The target is 7,8-dihydroneopterin aldolase from Commensalibacter.

Target sequence: MNFSLVWSGHYDIPLRRIFIRDLILMARIGVYDFEQENTQRIQLNISIGIPEEKGVGPDILSRTVSYADIVDDVKDTVLQTHFHLVETLAETLADRILKDKRIQVVRVMIEKLDIIPETAGVGVEIERWNR

Starting minibinder sequence: GLEIDASAYPNFTPEDQAVLDELNEALPLMSPEARERQLRRAEEAQRQMDPEEFVGFAEFNAKNIMHDYREAVASGGGPPRLAR

Computed backbone of the complex, before any changes:
Amino acid sequence: MNFSLVWSGHYDIPLRRIFIRDLILMARIGVYDFEQENTQRIQLNISIGIPEEKGVGPDILSRTVSYADIVDDVKDTVLQTHFHLVETLAETLADRILKDKRIQVVRVMIEKLDIIPETAGVGVEIERWNR
Amino acid sequence: GLEIDASAYPNFTPEDQAVLDELNEALPLMSPEARERQLRRAEEAQRQMDPEEFVGFAEFNAKNIMHDYREAVASGGGPPRLAR
Repeated sequence: MNFSLVWSGHYDIPLRRIFIRDLILMARIGVYDFEQENTQRIQLNISIGIPEEKGVGPDILSRTVSYADIVDDVKDTVLQTHFHLVETLAETLADRILKDKRIQVVRVMIEKLDIIPETAGVGVEIERWNR
Repeated sequence: GLEIDASAYPNFTPEDQAVLDELNEALPLMSPEARERQLRRAEEAQRQMDPEEFVGFAEFNAKNIMHDYREAVASGGGPPRLAR
């Protein structure tokens, strides 16, 4: 929802935002035994900033960052690791995404959708810079 | 009604049905208002998920309700969080 168009940091050049909105996955995450023994719905919202260039660039995939590749990496991370904290998952994803040095900033928001049914979700949002 | 109806999933195995039964047995531990919210959430999930994912949703929610109930009993009998 408040997946902000404004990054929290200062930078010298304009950035374009590439984003993944409302990705829902089944994850083993949380400190309760039943959270580790059972999957629950999490919702991820991820934005990355890469330098914005003047004019129309070549129409080829290699000049941009693939959101499909990021989705695959997120799915692999969630599948392969049972985290206790949503914070740790968010930090892990940010670190993995920032390995692509074209990416200047990533924002990761992760919500558990079911653990507190009175809410639409509870979770964490972090922003990390590749500098 | 006040239960999750399995008839929308004609291919459920007996194991799948047992999970749904577990959730339906846990729902009465919630207050009427919380139960109604949970049933609406389940209805939305049922439309959005394939059957295997929905079984996972049901199992998680049954465990969450039972955990909350057991925690309330252990702490001296205040109402469970989910019963509020």

All structures and outcomes here were computed rather than measured, so every effect on binding is a prediction.

Trial 1 made four swaps in the starting design, the first baseline: R41K, M49F, E59V and L82F. The binder's R41, on helix 2, formed a salt bridge with target D114 and hydrogen-bonded to the backbone of target L113, P117 and T119. Loop residues M49 and L82 rested on the target's own R41 and P117 respectively, and E59 on helix 3 lay against target N38.

Predicted affinity following these swaps turned out lower, and the baseline stayed. K41 kept the salt bridge but not the backbone bonds, V59 only grazed N38, F49 added target M26, and F82 remained on P117. The lost hydrogen bonds may have outweighed the added packing, though no single swap could be blamed.

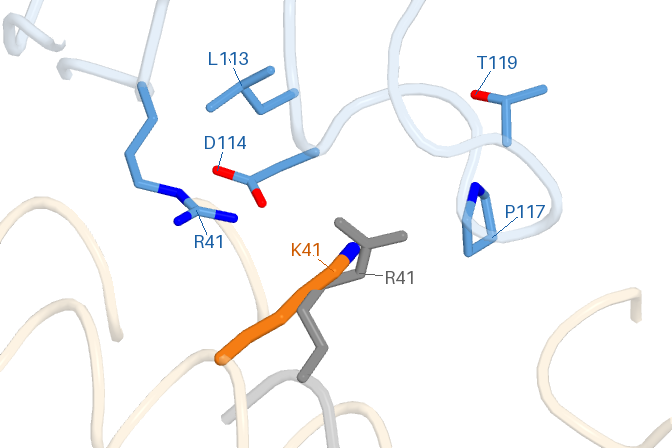
R41K beside target R41, L113, D114, P117 and T119, with the old side chain in gray, the new one in orange and target residues in blue. These views use one predicted model apiece and draw its polar contacts as dashes; only those that persist from model to model count as bonds in the text.

Trial 2 combined Q48Y, M49E, G56M and K63L. Binder Q48 brushed target R41, and M49 leaned on the same arginine. On helix 3, G56 was just within reach of target M26 and T39, while K63 lay against target F34.

With these swaps introduced, the predicted verdict for binding was a large impairment, and none was kept. The variant could not be placed reliably on the target, leaving no new contacts to interpret. A charge at position 49 or crowding at position 56 were possible causes.

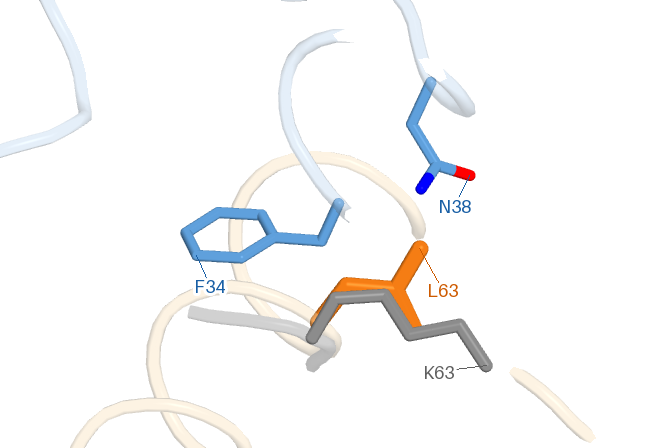
K63L near target F34 and N38, with the variant overlaid on the baseline pose.

Trial 3 took R41K alone. Besides its salt bridge to target D114 and its backbone bonds, the binder's arginine packed against target P117 and sat close to the like charge of target R41.

Modeled by itself, the swap appeared to enhance binding, and it entered the baseline. K41 hydrogen-bonded to the backbone of target L113 and T119, and binder N64 gained a bond to the backbone of target D114. Lysine's compact charged tip may fit among this loop's carbonyls better than arginine's broad one. The setback in trial 1 therefore probably came from the accompanying swaps or from the combination.

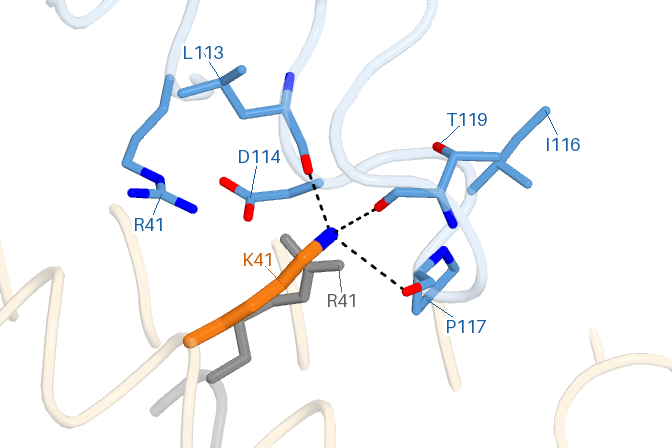
R41K among target R41, L113, D114, I116, P117 and T119.

Trial 4 made N64R on helix 3. The asparagine touched target F34 and I115 and hydrogen-bonded to the backbone of target D114 and I115.

Computed affinity after N64R came out higher, and the swap was carried forward. R64 gave up the I115 hydrogen bond but kept the other contacts and extended to target P117. Its long side chain probably covered enough additional nonpolar surface to repay the lost bond.

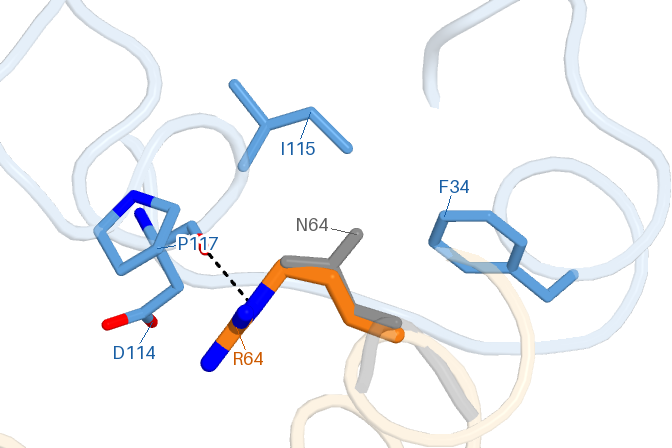
N64R with target F34, D114, I115 and P117.

Trial 5 tested F60Q, also on helix 3. The phenylalanine ring was surrounded by target F34, E35, T39, Q40, D114 and I115.

Once glutamine was introduced, the prediction was a severe impairment of binding, and F60 stayed. No dependable bound arrangement emerged. Since this was the only swap, it suggested that the site needs a large, flat ring, whose packing a flexible polar amide cannot supply even though many of the neighbors are polar.

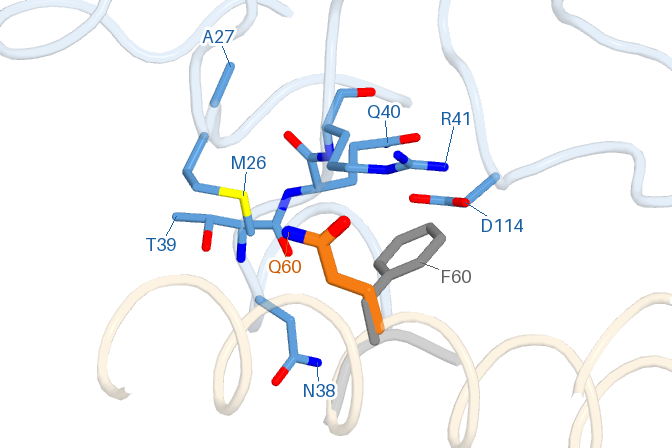
F60Q overlaid on the baseline pose, near target residues including N38, T39, Q40 and D114.

Trial 6 grouped K41E, F60N, N61R and K63Q. Binder K41 bonded to the backbone of target L113, close to target R41, and F60 filled its site between target F34 and D114. Binder N61 touched D114, and K63 touched F34.

What was modeled here appeared to impair binding greatly, so the baseline was unchanged. The variant's position on the target was uncertain. Losing the F60 ring could have been enough, given trial 5, and a glutamate at position 41 cannot donate hydrogen bonds to backbone carbonyls as lysine does.

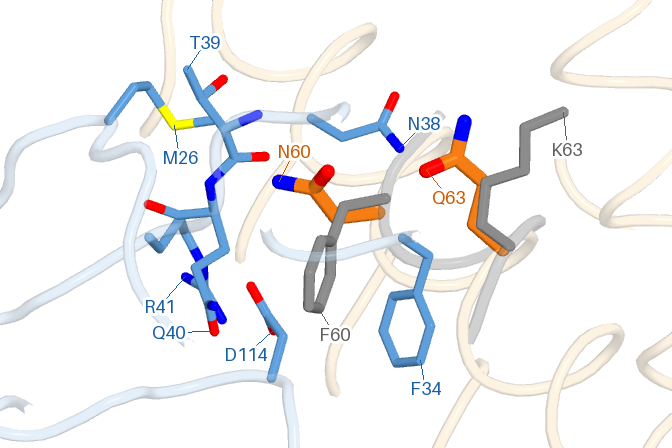
F60N and K63Q overlaid on the baseline pose, near target residues including F34, N38, Q40 and D114.

Trial 7 made M49L in the loop between helices 2 and 3, where the methionine lay against target M26 and R41.

Predicted affinity following M49L turned out higher, and leucine joined the baseline. L49 kept the same partners, while helix 2 gained contacts: E44 formed a salt bridge with target R41, A45 packed against that arginine, and Q48 met target I24. The shorter, branched side chain may have let the neighboring helix settle closer to the target's strands.

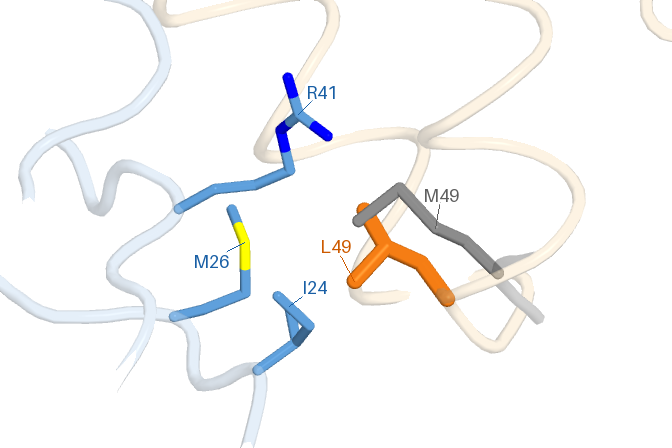
M49L beside target I24, M26 and R41.

Trial 8 brought together K41V, E44S, F60L and R81K. Binder K41 bonded to the backbone of target L113 and T119, and E44 paired with target R41. F60 sat in its usual site, now also touching target N38, and R81 in the binder's tail skimmed target E118.

With this set in place, the computed verdict was much poorer binding, and the set was dropped. The model gave no trustworthy placement. Valine cannot make lysine's side-chain bonds, serine cannot form a salt bridge and leucine has no ring, so several losses may have added up.

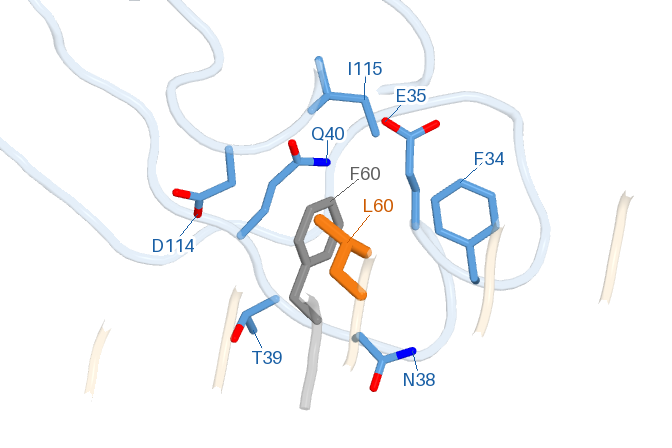
F60L among target F34, E35, N38, T39, Q40, D114 and I115.

Trial 9 combined E25R, R37H, E59R and K63A. E25 on helix 1 had no consistent contact with the target. R37 on helix 2 touched target E118, and on helix 3, E59 and K63 touched target N38 and F34 respectively.

Modeled together, the swaps appeared to enhance binding, and all four passed into the baseline. H37 lay against target P117 as well as E118, and binder K41 gained a backbone bond to target A120. R59 and A63 kept their predecessors' partners, while R25 still made no lasting contact. A closer fit around the P117 loop was one plausible reason, and removing negative charge near an acidic surface was another, but no swap was tested separately.

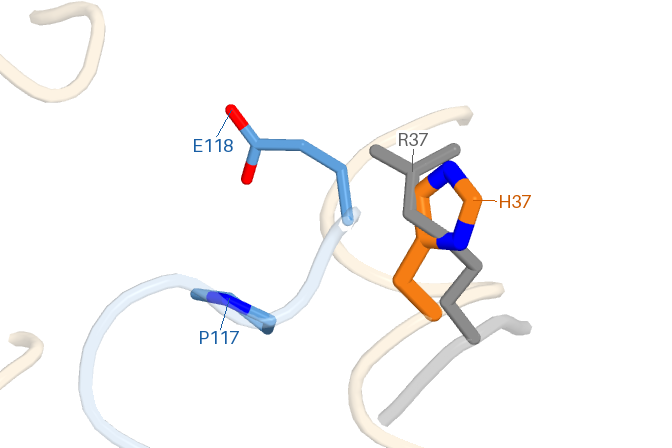
R37H next to target P117 and E118.

Trial 10 changed helix 3 with F57R, N61W, A63L and H67L. Binder F57 spanned target R41 and D114, and N61 lightly touched D114. A63 rested on target F34, and H67 on both target Y32 and F34.

Expected affinity after these swaps was far lower, and the baseline held. The complex was too uncertain to read contacts from. An arginine at position 57 may have been repelled by target R41, and tryptophan may have been too large for position 61, but their effects could not be separated.

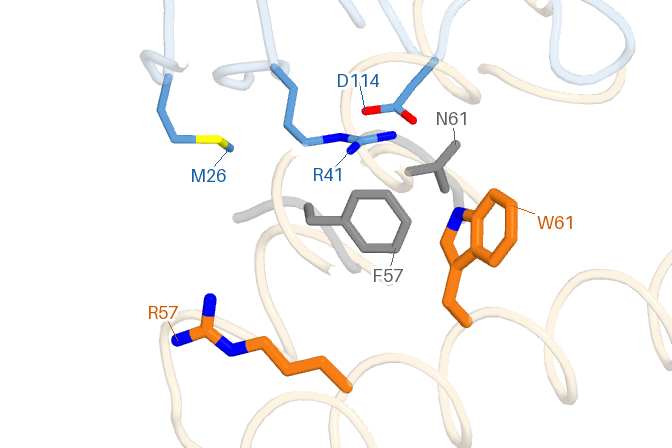
F57R and N61W near target M26, R41 and D114, with the variant overlaid on the baseline pose.

Trial 11 tried F60Y. The phenylalanine was in contact with target F34, E35, N38, T39, Q40, D114 and I115.

With tyrosine introduced, the predicted verdict for binding was essentially no change, and F60 was retained. Y60 kept most of the packing, lost I115 and added a hydrogen bond to target Q40. Set beside F60Q, this suggested that the aromatic ring mattered most. The new bond may only have offset the lost contact and the cost of taking a hydroxyl out of water.

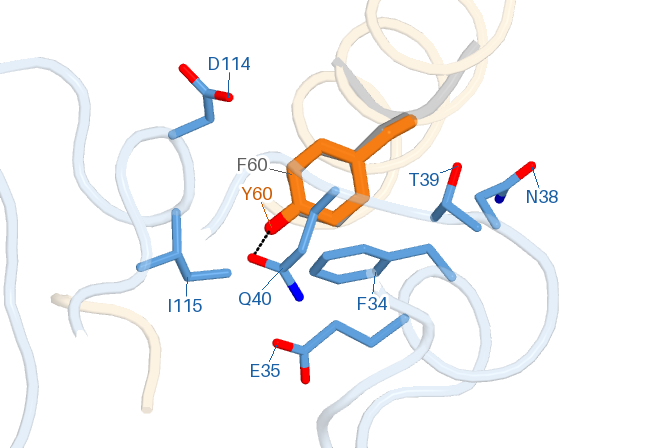
F60Y among target F34, E35, N38, T39, Q40, D114 and I115.

Trial 12 made Q38W on helix 2, where the glutamine had only glancing contact with target P117.

What was modeled in this case appeared to impair binding, and the swap was left out. W38 still only grazed P117. Binder H37 and K41 both stopped packing against that proline, and K41 lost its bond to target A120, although H37 gained one to the P117 backbone. The bulky indole seemed to disturb its neighbors without adding useful packing of its own.

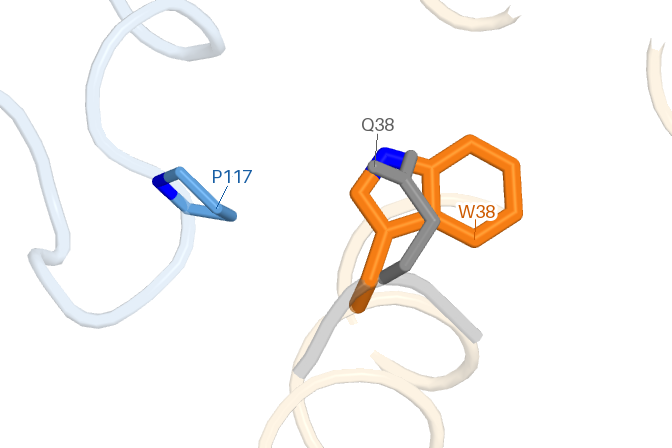
Q38W beside target P117.

Trial 13 tested L49A. The binder's leucine sat against target M26 and R41.

Predicted affinity following L49A turned out much lower, so L49 remained. Alanine made no sustained contact with the target. Its methyl group was probably too short to reach the surface that methionine and leucine had both covered.

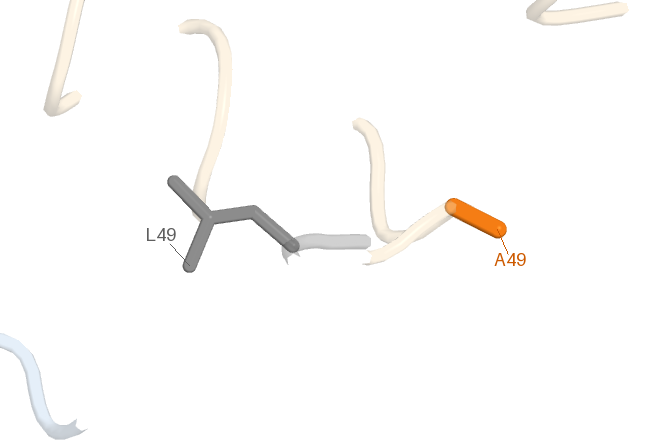
L49A, with the baseline binder overlaid on the variant's pose.

Trial 14 placed A83R in the binder's C-terminal tail, where the alanine had no regular partner on the target.

When arginine was introduced, the computed verdict was about the same binding, and the swap was not adopted. R83 did form a salt bridge with target E118. A charge pair made from a tail may have gained little, because water competes for both charges and holding a flexible segment still has a cost.

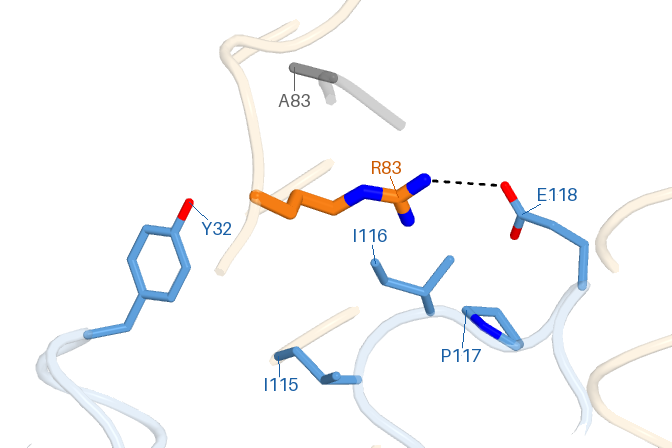
A83R near target Y32, I115, I116, P117 and E118, with the baseline binder overlaid on the variant's pose.

Trial 15 combined Q48D, E53W, R59Q and F60N. Binder Q48 touched target I24 and hydrogen-bonded to target R41. E53 lay on target M26, R59 lay on target N38, and F60 occupied the site lined by target F34, Q40 and I115.

In the model, this combination appeared to impair binding severely, and it was discarded. No convincing docked arrangement was obtained. As in every trial that removed the aromatic ring at position 60, that loss was a likely cause, though the other swaps may have contributed.

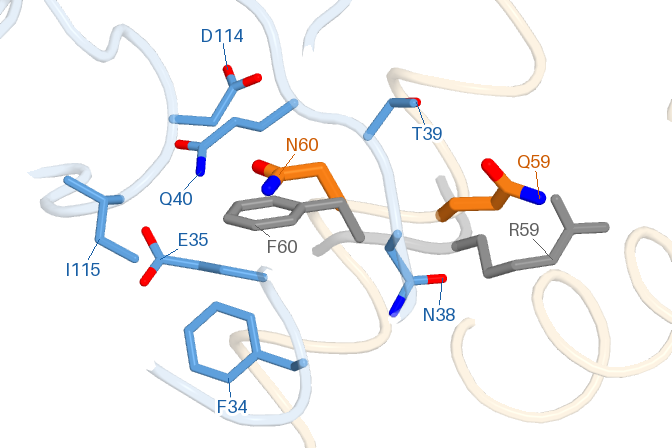
F60N and R59Q with target F34, E35, N38, T39, Q40, D114 and I115.

Trial 16 made A63H on helix 3, where the alanine touched target F34.

Computed affinity after A63H came out roughly unchanged, and the baseline kept alanine. H63 preserved the F34 contact and added a hydrogen bond to target N38. Lysine, alanine and histidine had all reached F34, so the position seemed fairly tolerant, and the added bond may merely have replaced one to water.

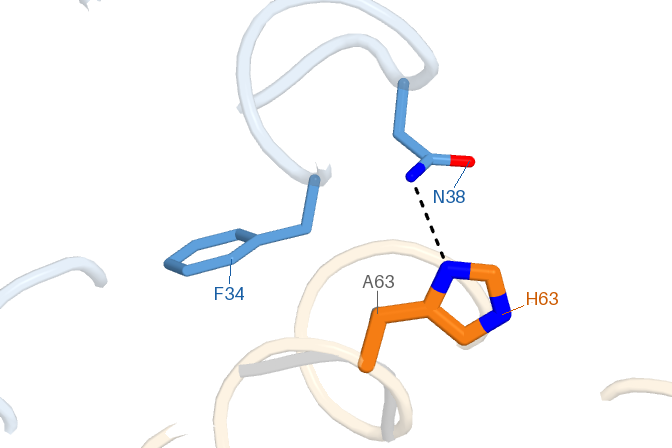
A63H beside target F34 and N38.

Trial 17 tried G56I on helix 3. The glycine made only marginal contact with target M26 and T39.

With isoleucine introduced, the predicted verdict for binding was impairment, and G56 stayed. I56 packed against both target residues, so the contacts alone did not explain the result. One possibility was that a rigid, branched side chain needed more room than the gap offered.

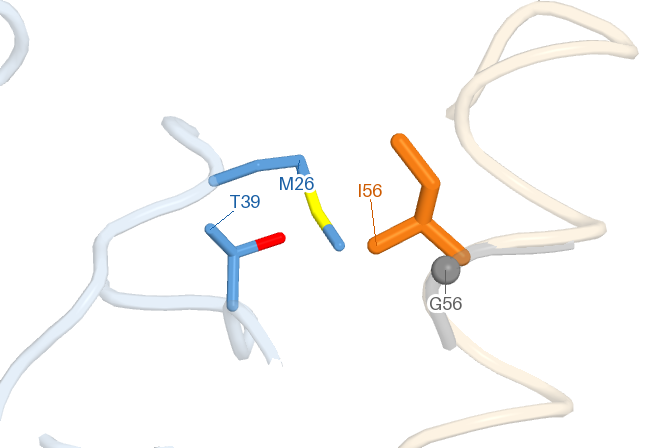
G56I next to target M26 and T39.

Trial 18 made A45E on helix 2, where the alanine lay against target R41.

The modeled swap appeared to impair binding greatly, and it was not kept. E45 still touched that arginine and formed a salt bridge with it, and binder R84 gained a backbone hydrogen bond with target K112. However, binder H37 and K41 lost their packing on target P117, and K41 lost its bond to target A120, as in trial 12. Accommodating glutamate may have shifted helix 2 against that loop, costing more than the salt bridge returned.

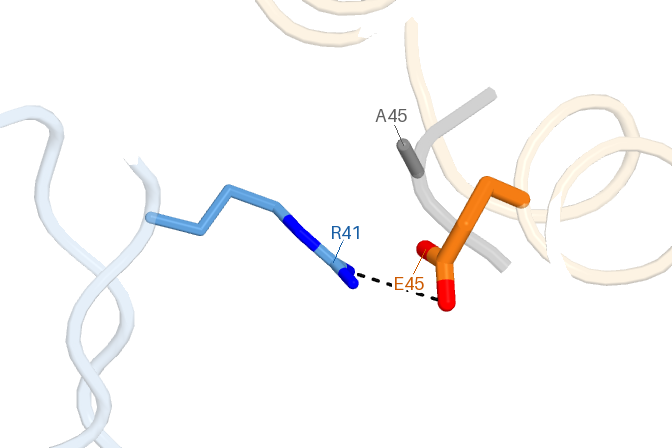
A45E beside target R41.

The best design overall was the baseline set in trial 9, carrying E25R, R37H, R41K, M49L, E59R, K63A and N64R. It was predicted to bind far better than the starting design, and its interface was modeled with confidence.

Final sequence: GLEIDASAYPNFTPEDQAVLDELNRALPLMSPEAREHQLRKAEEAQRQLDPEEFVGFARFNAARIMHDYREAVASGGGPPRLAR

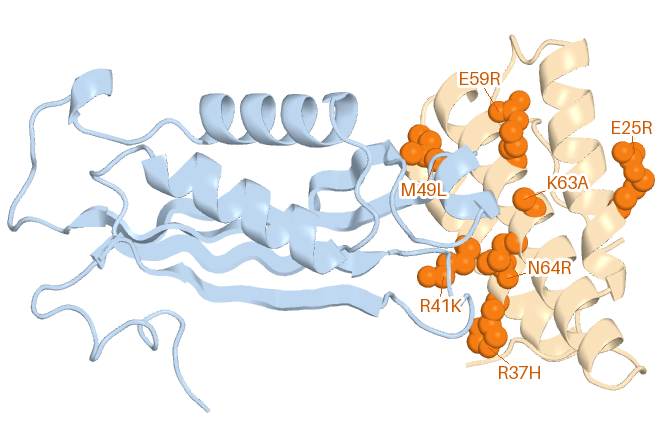
The whole final complex, with the target in pale blue, the binder in pale orange and side chains that differ from the start as orange spheres.

Above all, the predictions favored an aromatic ring at binder position 60, in the site lined by target F34, Q40 and D114, with phenylalanine and tyrosine about equal. They also favored a hydrophobic side chain at position 49 long enough to reach target M26 and R41, with leucine ahead of methionine and far ahead of alanine. Along the target loop from L113 to A120, they preferred lysine at position 41 to bond to the backbone, and arginine at position 64 to cover I115 and P117 together with nearby F34. In the final model, binder H37 also met that loop, H67 lay on target Y32 and F34, and E44, Q48 and F57 surrounded target R41, although none of these was tested alone.

The predictions argued against removing the ring at position 60, trimming position 49 to alanine, or introducing tryptophan at 38, glutamate at 45 or isoleucine at 56. Extra hydrogen bonds or salt bridges from positions 60, 63 and 83 brought no clear predicted gain, and swaps that added a contact while loosening helix 2 from target P117 and A120 were disfavored.